# Antibody recognition of a quercetin dioxygenase-like cupin family protein from Roseateles

Target cupin sequence: MALTHAKHGQLIDLAPLADGSTDSPSTSLIKTEQLQLIHMVLHAGQRMPQHKVAGELVLQCLAGRVRLQMPGTEQPLAAGQLTVLRAGEPHAVLAEQDSCVLLTLLLPAH

Starting antibody Fv, numbered sequentially along each chain: VH: QVQLVQSGAEVKKPGSSVKVSCKASGGTFSDLIISWVRQAPGQGLEYLGYIVVILSAPRYNQKFKGRVTITADKSTSTAYMELSSLRSEDTAVYYCARDNSGKDLHVSLAYWGQGTMVTVSS VL: DVVMTQSPLSLPVTLGQPASISCRSSQSLLDPFDNNILYWFQQRPGQSPRRLIYKASNRASGVPDRFSGSGSGTDFTLKISRVEAEDVGVYYCMQSLHFPPTFGQGTKLEIK

Backbone model:
Amino acid sequence: MALTHAKHGQLIDLAPLADGSTDSPSTSLIKTEQLQLIHMVLHAGQRMPQHKVAGELVLQCLAGRVRLQMPGTEQPLAAGQLTVLRAGEPHAVLAEQDSCVLLTLLLPAH
Amino acid sequence: QVQLVQSGAEVKKPGSSVKVSCKASGGTFSDLIISWVRQAPGQGLEYLGYIVVILSAPRYNQKFKGRVTITADKSTSTAYMELSSLRSEDTAVYYCARDNSGKDLHVSLAYWGQGTMVTVSS
Amino acid sequence: DVVMTQSPLSLPVTLGQPASISCRSSQSLLDPFDNNILYWFQQRPGQSPRRLIYKASNRASGVPDRFSGSGSGTDFTLKISRVEAEDVGVYYCMQSLHFPPTFGQGTKLEIK
């Protein structure tokens, strides 16, 4: 099924995403010239590998618990918590249990 | 060098169980995802499930839920797949395959074991 | 489950000539980062499968550059630019975006 993005001003309902269900695949919710919102579904033990993003990144745990892994540090991120990572900062995310994470990626201007 | 070495061929009767082992070498075992895939004679490939070793967290293809159990023993760097209530349709070569949990979000079956023939006959 | 359909299922090829194998999925294989979660495997006679291509277009380590993958979304292709005798075997596509991972039926490549 092709992904259908929300439009500017259209409401995106996060309540179904925060219920802890991991049956749906990860999806892009909206992508504009300046940002992208992605709902990440992670099953226990799945890891978003260490990577960098060009813009700032908001990492928000909606359900479950993940471990945010950065050079020299590692910290839990539980449901209801978020953090903001600098542009280009290397990070990996390991799901310690079935988890749903909302990513907000800032997309730098060309 | 990454290697996956599986246990030897087995001949089983219908209704019994089989437990196939998959010993991993090279790299850090706790970083692995071990998948199990089977291939009936002259047929294609069918995915059974995986285990994330660091969490001992298995995930099963719904088709085999209730009959398949996937485990890992960190002390011997060995994963196991047990299939119960065997029937003639379960005759197949069973493969383990690995991925590094830190490399990809989805399994890619990067490296495969040599396969274990399981024959179910009366 | 996502259905993976390969064509052709039997592919006789003259040595030195190109070969092309198609794989179509019943659902899009694009993830939110625009990666196609599609893989190609080669199984030579009597051997285990070997990963050739990961994420639709990337050659795995040790795979000759005569193998290439392309496509996006639901339609994918594996190409061999010049078939060699060692390329005989069965080729499978696999998706792993949607659990469980599923394979195409296989394409048997033979030298005619």

All structures and effects on binding described here were computed, and none has been tested by experiment.

## 1. Light P32W

Light P32W made predicted affinity far lower than that of the starting design. In CDR-L1, proline had rested against target S26, T27, S28 and I38, while its backbone hydrogen-bonded to target Q36. The mutant could not be placed reliably on the target. The bulky indole probably fitted poorly against these strands, and the loop may also have needed proline's rigidity.

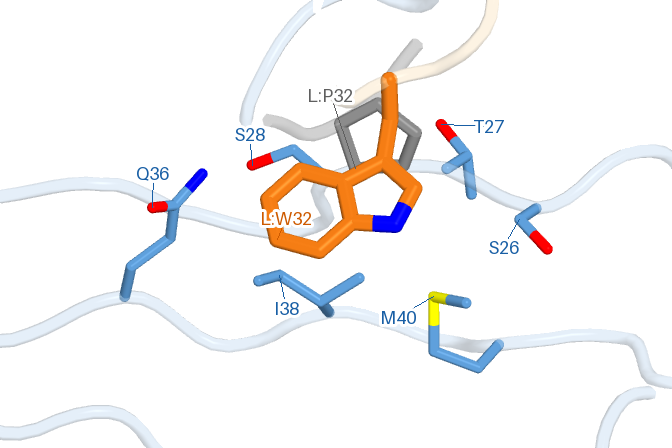
Light P32W beside target S26, T27, S28, Q36 and I38, with the old side chain gray, the new one orange and target residues blue. These views use one predicted model apiece and draw its polar contacts as dashes; some don't hold up in repeat predictions, and the text doesn't count them.

## 2. Heavy G102Y/L105E

Heavy G102Y/L105E, in CDR-H3, came out far behind the starting design in the prediction. Glycine had only grazed target R47, P49 and Q50, whereas leucine had packed against target Q46 and M48. No dependable binding geometry emerged for the mutant. Burying a carboxylate in place of leucine could have been costly, as could crowding by tyrosine, but the two effects could not be separated.

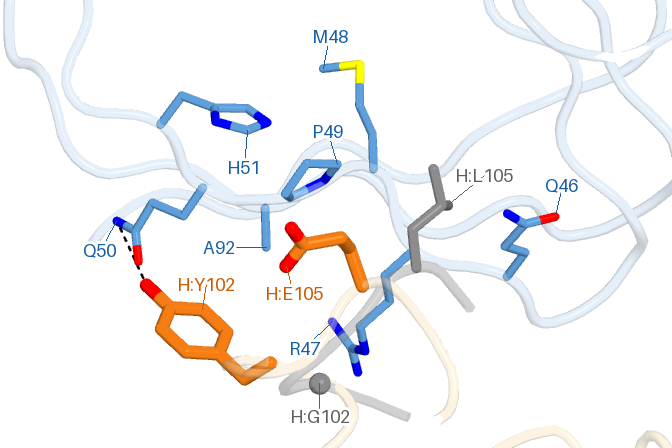
Heavy G102Y/L105E with target Q46, R47, M48, P49 and Q50.

## 3. Light P32Q

Light P32Q was expected to reduce affinity sharply, so the starting design was retained. Proline's fit against target S26, T27, S28 and I38 gave way to an uncertain pose. Since flexible, polar glutamine fared poorly just as tryptophan had, the position seemed to depend on proline's compact ring or its constrained backbone.

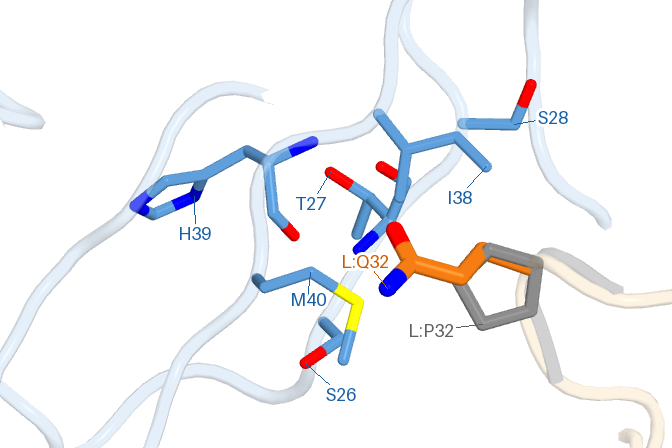
Light P32Q, overlaid on the earlier design's pose, near target S26, T27, S28 and I38.

## 4. Heavy Y50S

With heavy Y50S, predicted affinity was higher, and this mutant became the best design so far. Neither tyrosine nor serine at this CDR-H2 position made a persistent target contact. The new contacts appeared on the other chain, where light L97 and H98 settled against target P25. Removing the aromatic ring may have let the loops, or the whole Fv, sit differently on the target.

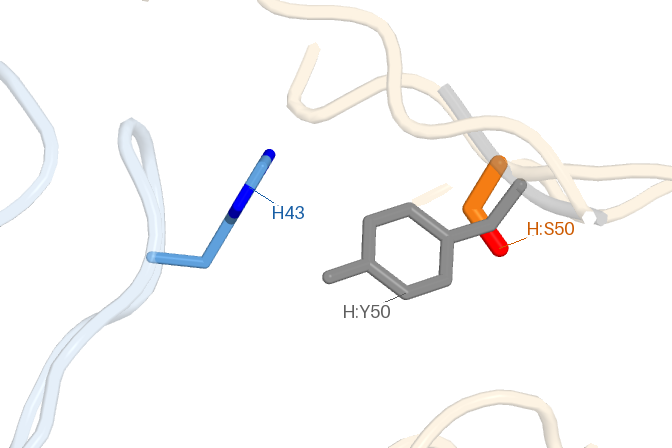
Heavy Y50S shown with target H43.

## 5. Heavy V52A

Added to heavy Y50S, heavy V52A came out ahead in the prediction and was carried forward. Alanine in CDR-H2 kept valine's contact with target G45. Meanwhile, heavy I54 gained packing against target L94, and the backbone hydrogen bond from light P32 to target Q36, seen in the starting design, returned. A methyl group facing glycine plausibly allowed a closer approach than branched valine did.

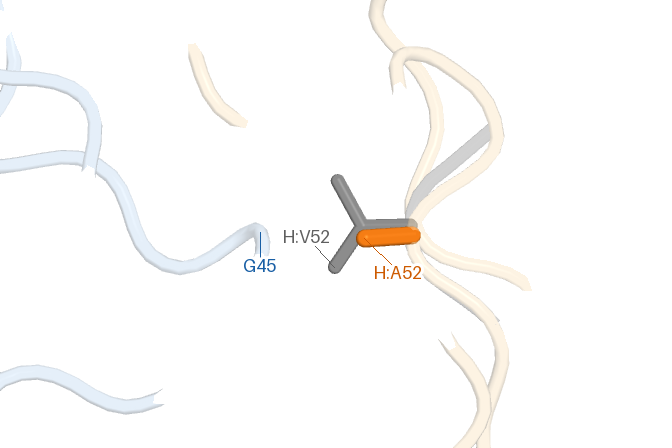
Heavy V52A opposite target G45.

## 6. Heavy L105P

Heavy L105P lowered predicted affinity relative to the best design so far and was set aside. Leucine's packing on target Q46 and M48 was exchanged for a backbone hydrogen bond to Q46 and contact with target P49. Light F33 also reached target P49 and H51. These additions apparently did not make up for losing the longer hydrophobic side chain or for constraining CDR-H3.

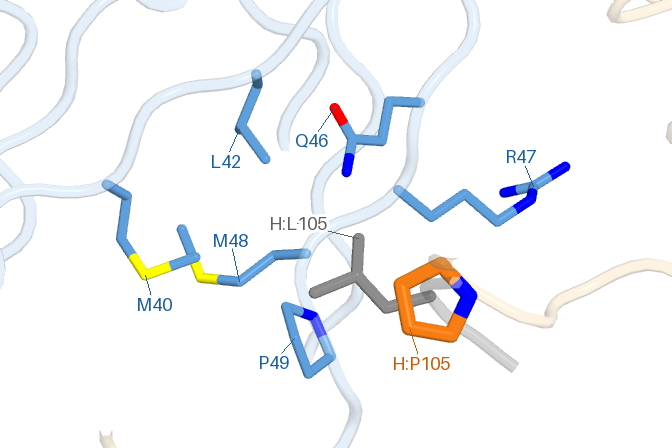
Heavy L105P among target M40, Q46, M48 and P49.

## 7. Heavy A57Q

Heavy A57Q left predicted affinity essentially unchanged and was not adopted. Both alanine and glutamine lay against target A44. The longer side chain found no further partner, suggesting that a methyl group already supplied what this CDR-H2 contact required.

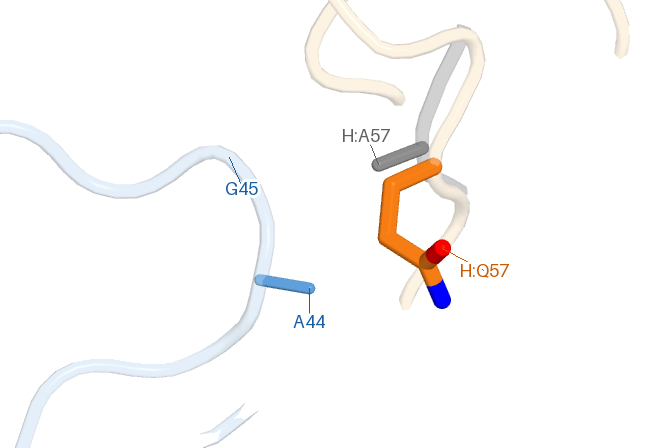
Heavy A57Q next to target A44 and G45.

## 8. Heavy R59L/light F33V

The heavy R59L/light F33V mutant fell far behind the best design so far in the prediction. Arginine in CDR-H2 had both packed against and hydrogen-bonded to target H43, while phenylalanine in CDR-L1 had covered target I38 and M40. The mutant's placement was unreliable. Leucine lacks arginine's hydrogen-bonding group and valine lacks phenylalanine's reach, so either substitution, or both, could have been responsible.

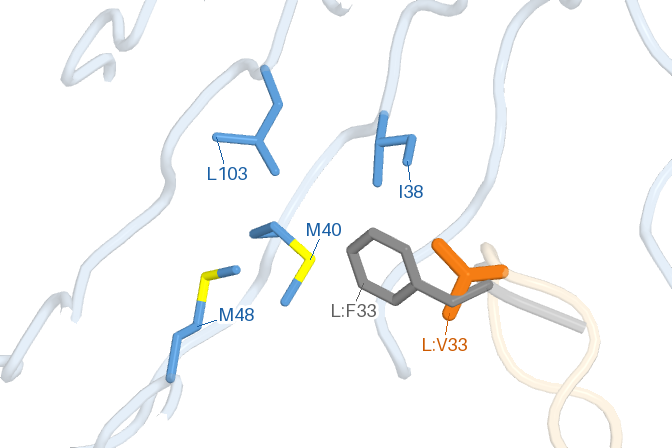
Light F33V, superimposed on the earlier design's pose, with target I38, M40, M48 and L103.

## 9. Heavy R59E

Predicted affinity was much lower with heavy R59E, which was discarded. Where arginine had engaged target H43, no trustworthy contacts could be assigned to glutamate. The substitution shortened the side chain, removed its hydrogen-bond donors and reversed its charge. Repulsion from nearby target D23 may have added to the penalty.

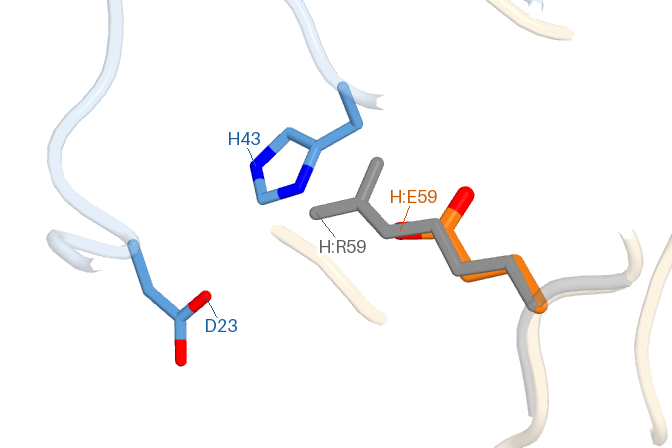
Heavy R59E, laid onto the earlier design's pose, beside target D23 and H43.

## 10. Heavy L55R/R59S

Heavy L55R/R59S was expected to reduce affinity greatly, and neither substitution was kept. Leucine had contacted target G45 and E96, and the original arginine had held target H43, but the mutant yielded no convincing complex. Loss of heavy R59 was a likely cause, given the other mutants at that position, although a cost from arginine at heavy position 55 could not be excluded.

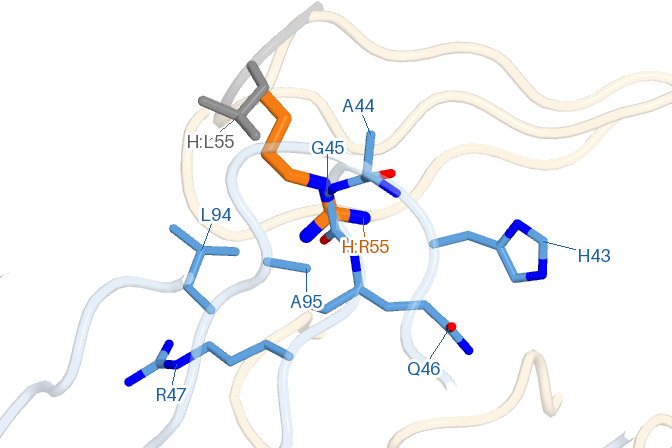
Heavy L55R, placed in the earlier design's pose, near target G45, Q46, R47 and L94.

## 11. Heavy A52N

Heavy A52N came out behind in the prediction, so alanine stayed. Asparagine preserved the packing on target G45 and added a hydrogen bond to its backbone. However, heavy I54 lost contact with target L94, and heavy L55 shifted from target G45 to L94. As with valine, a side chain larger than alanine seemed to disturb its neighbors' packing, here by more than a new hydrogen bond could repay.

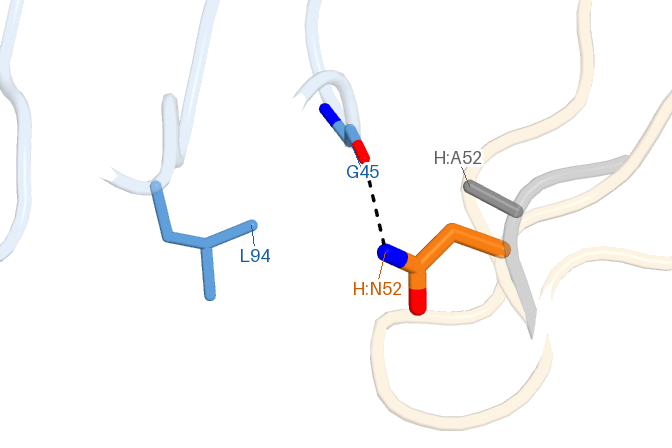
Heavy A52N with target G45 and L94.

## 12. Heavy L55Y/L105M

Heavy L55Y/L105M was expected to enhance affinity, and both substitutions joined the best design so far. Tyrosine retained leucine's contact with target E96 and lay against target L94 instead of G45. In CDR-H3, leucine's packing on target Q46 and M48 was replaced by methionine's packing on target M40 and a backbone hydrogen bond to Q46. Light F33 in turn left target M40 for M48 and L103.

The broad tyrosine ring and flexible methionine may have covered these nonpolar surfaces more effectively, with methionine and light F33 sharing one patch. Neither substitution was tried alone, so the gain could be credited only to the pair.

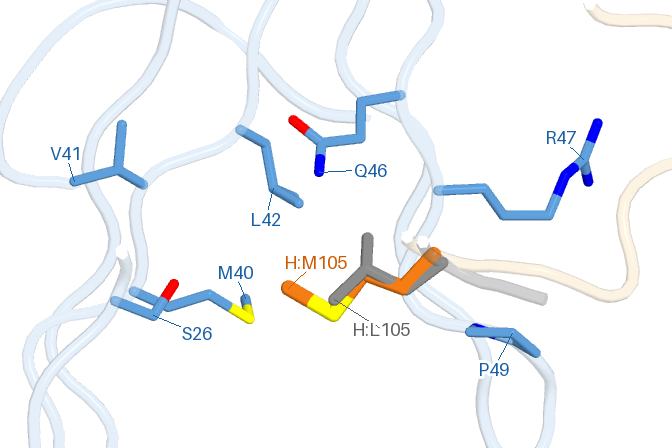
Heavy L105M among target M40, L42, Q46 and P49.

## 13. Light H98Y

Light H98Y finished about level with the best design so far in the prediction and was not retained. Histidine in CDR-L3 by then only brushed target P25. Tyrosine packed against target P25 and M1 and hydrogen-bonded to the M1 backbone. Chain termini are often mobile, which might explain why these extra contacts brought no clear benefit.

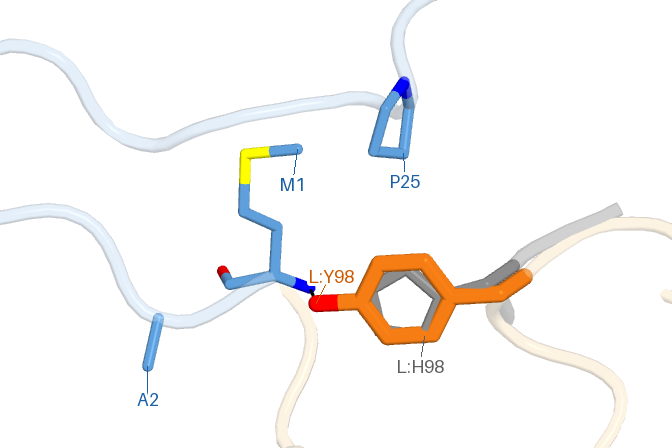
Light H98Y alongside target M1, A2 and P25.

## 14. Light S28I

Predicted affinity was about the same after light S28I, and serine was kept. Neither residue maintained contact with the target, consistent with a peripheral position in CDR-L1 where added hydrophobic surface had little to cover.

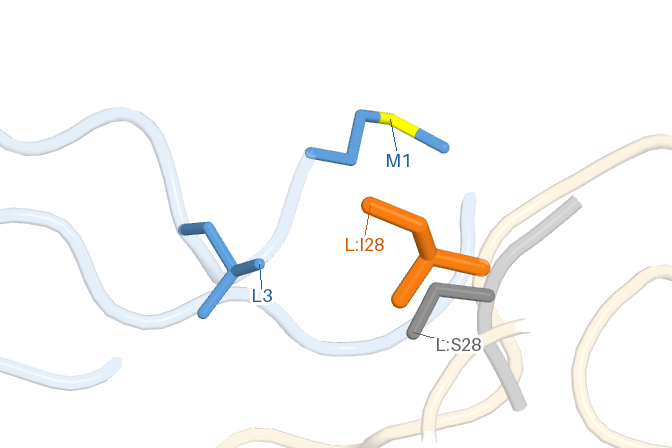
Light S28I shown with target M1 and L3.

## 15. Heavy G102E

Heavy G102E made no appreciable difference to predicted affinity and was left out. Glycine's backbone hydrogen bond to target R47 gave way to packing against the same residue, with no salt bridge evident despite the opposite charges. Heavy M105 also moved from target M40 to Q46 and M48. The gains and losses appeared to cancel.

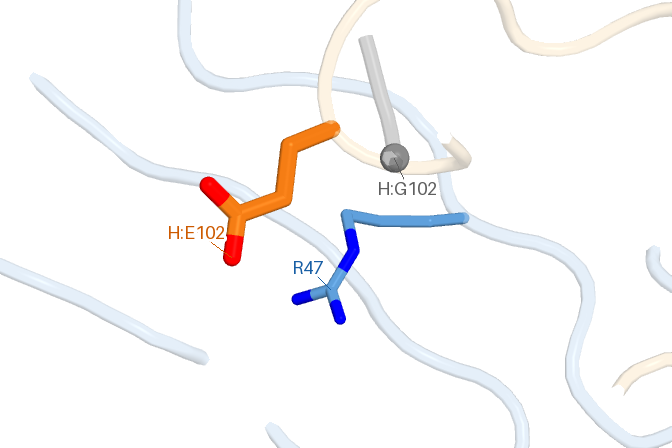
Heavy G102E beside target R47.

## The final design and the target's preferences

The best design overall carried heavy Y50S/V52A/L55Y/L105M with an unchanged light chain. Its predicted affinity was far higher than that of the starting design, and its interface was modeled with confidence.

Final sequence: VH: QVQLVQSGAEVKKPGSSVKVSCKASGGTFSDLIISWVRQAPGQGLEYLGSIAVIYSAPRYNQKFKGRVTITADKSTSTAYMELSSLRSEDTAVYYCARDNSGKDMHVSLAYWGQGTMVTVSS VL: DVVMTQSPLSLPVTLGQPASISCRSSQSLLDPFDNNILYWFQQRPGQSPRRLIYKASNRASGVPDRFSGSGSGTDFTLKISRVEAEDVGVYYCMQSLHFPPTFGQGTKLEIK

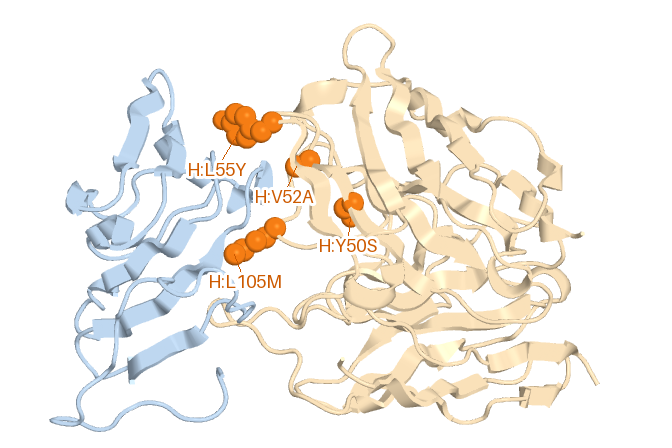
The final complex, with the target pale blue, the binder pale orange and side chains that differ from the start as orange spheres.

The predictions favored two anchors: proline at light position 32, against target S26, T27, S28 and I38, and arginine at heavy position 59, which engaged target H43 and, in the final model, formed a salt bridge with target D23. Every mutant lacking either fell far behind.

They also favored small residues at heavy positions 50 and 52, with alanine facing target G45 and heavy I54 resting on target L94. Aromatic heavy Y55, over target L94 and E96, and flexible, nonpolar heavy M105, on target M40, were favored as a pair. Light F33 supplied an aromatic ring for target I38, M48 and L103, although its contribution was never isolated, and light L97 covered target P25.

The predictions argued against replacing either anchor, enlarging heavy A52, or placing proline, and possibly an acidic residue, at heavy position 105. Larger side chains at heavy 57 and 102 or light 28 and 98 offered no clear advantage. Overall, the modeled interface rewarded a good fit among neighboring residues more reliably than an extra hydrogen bond.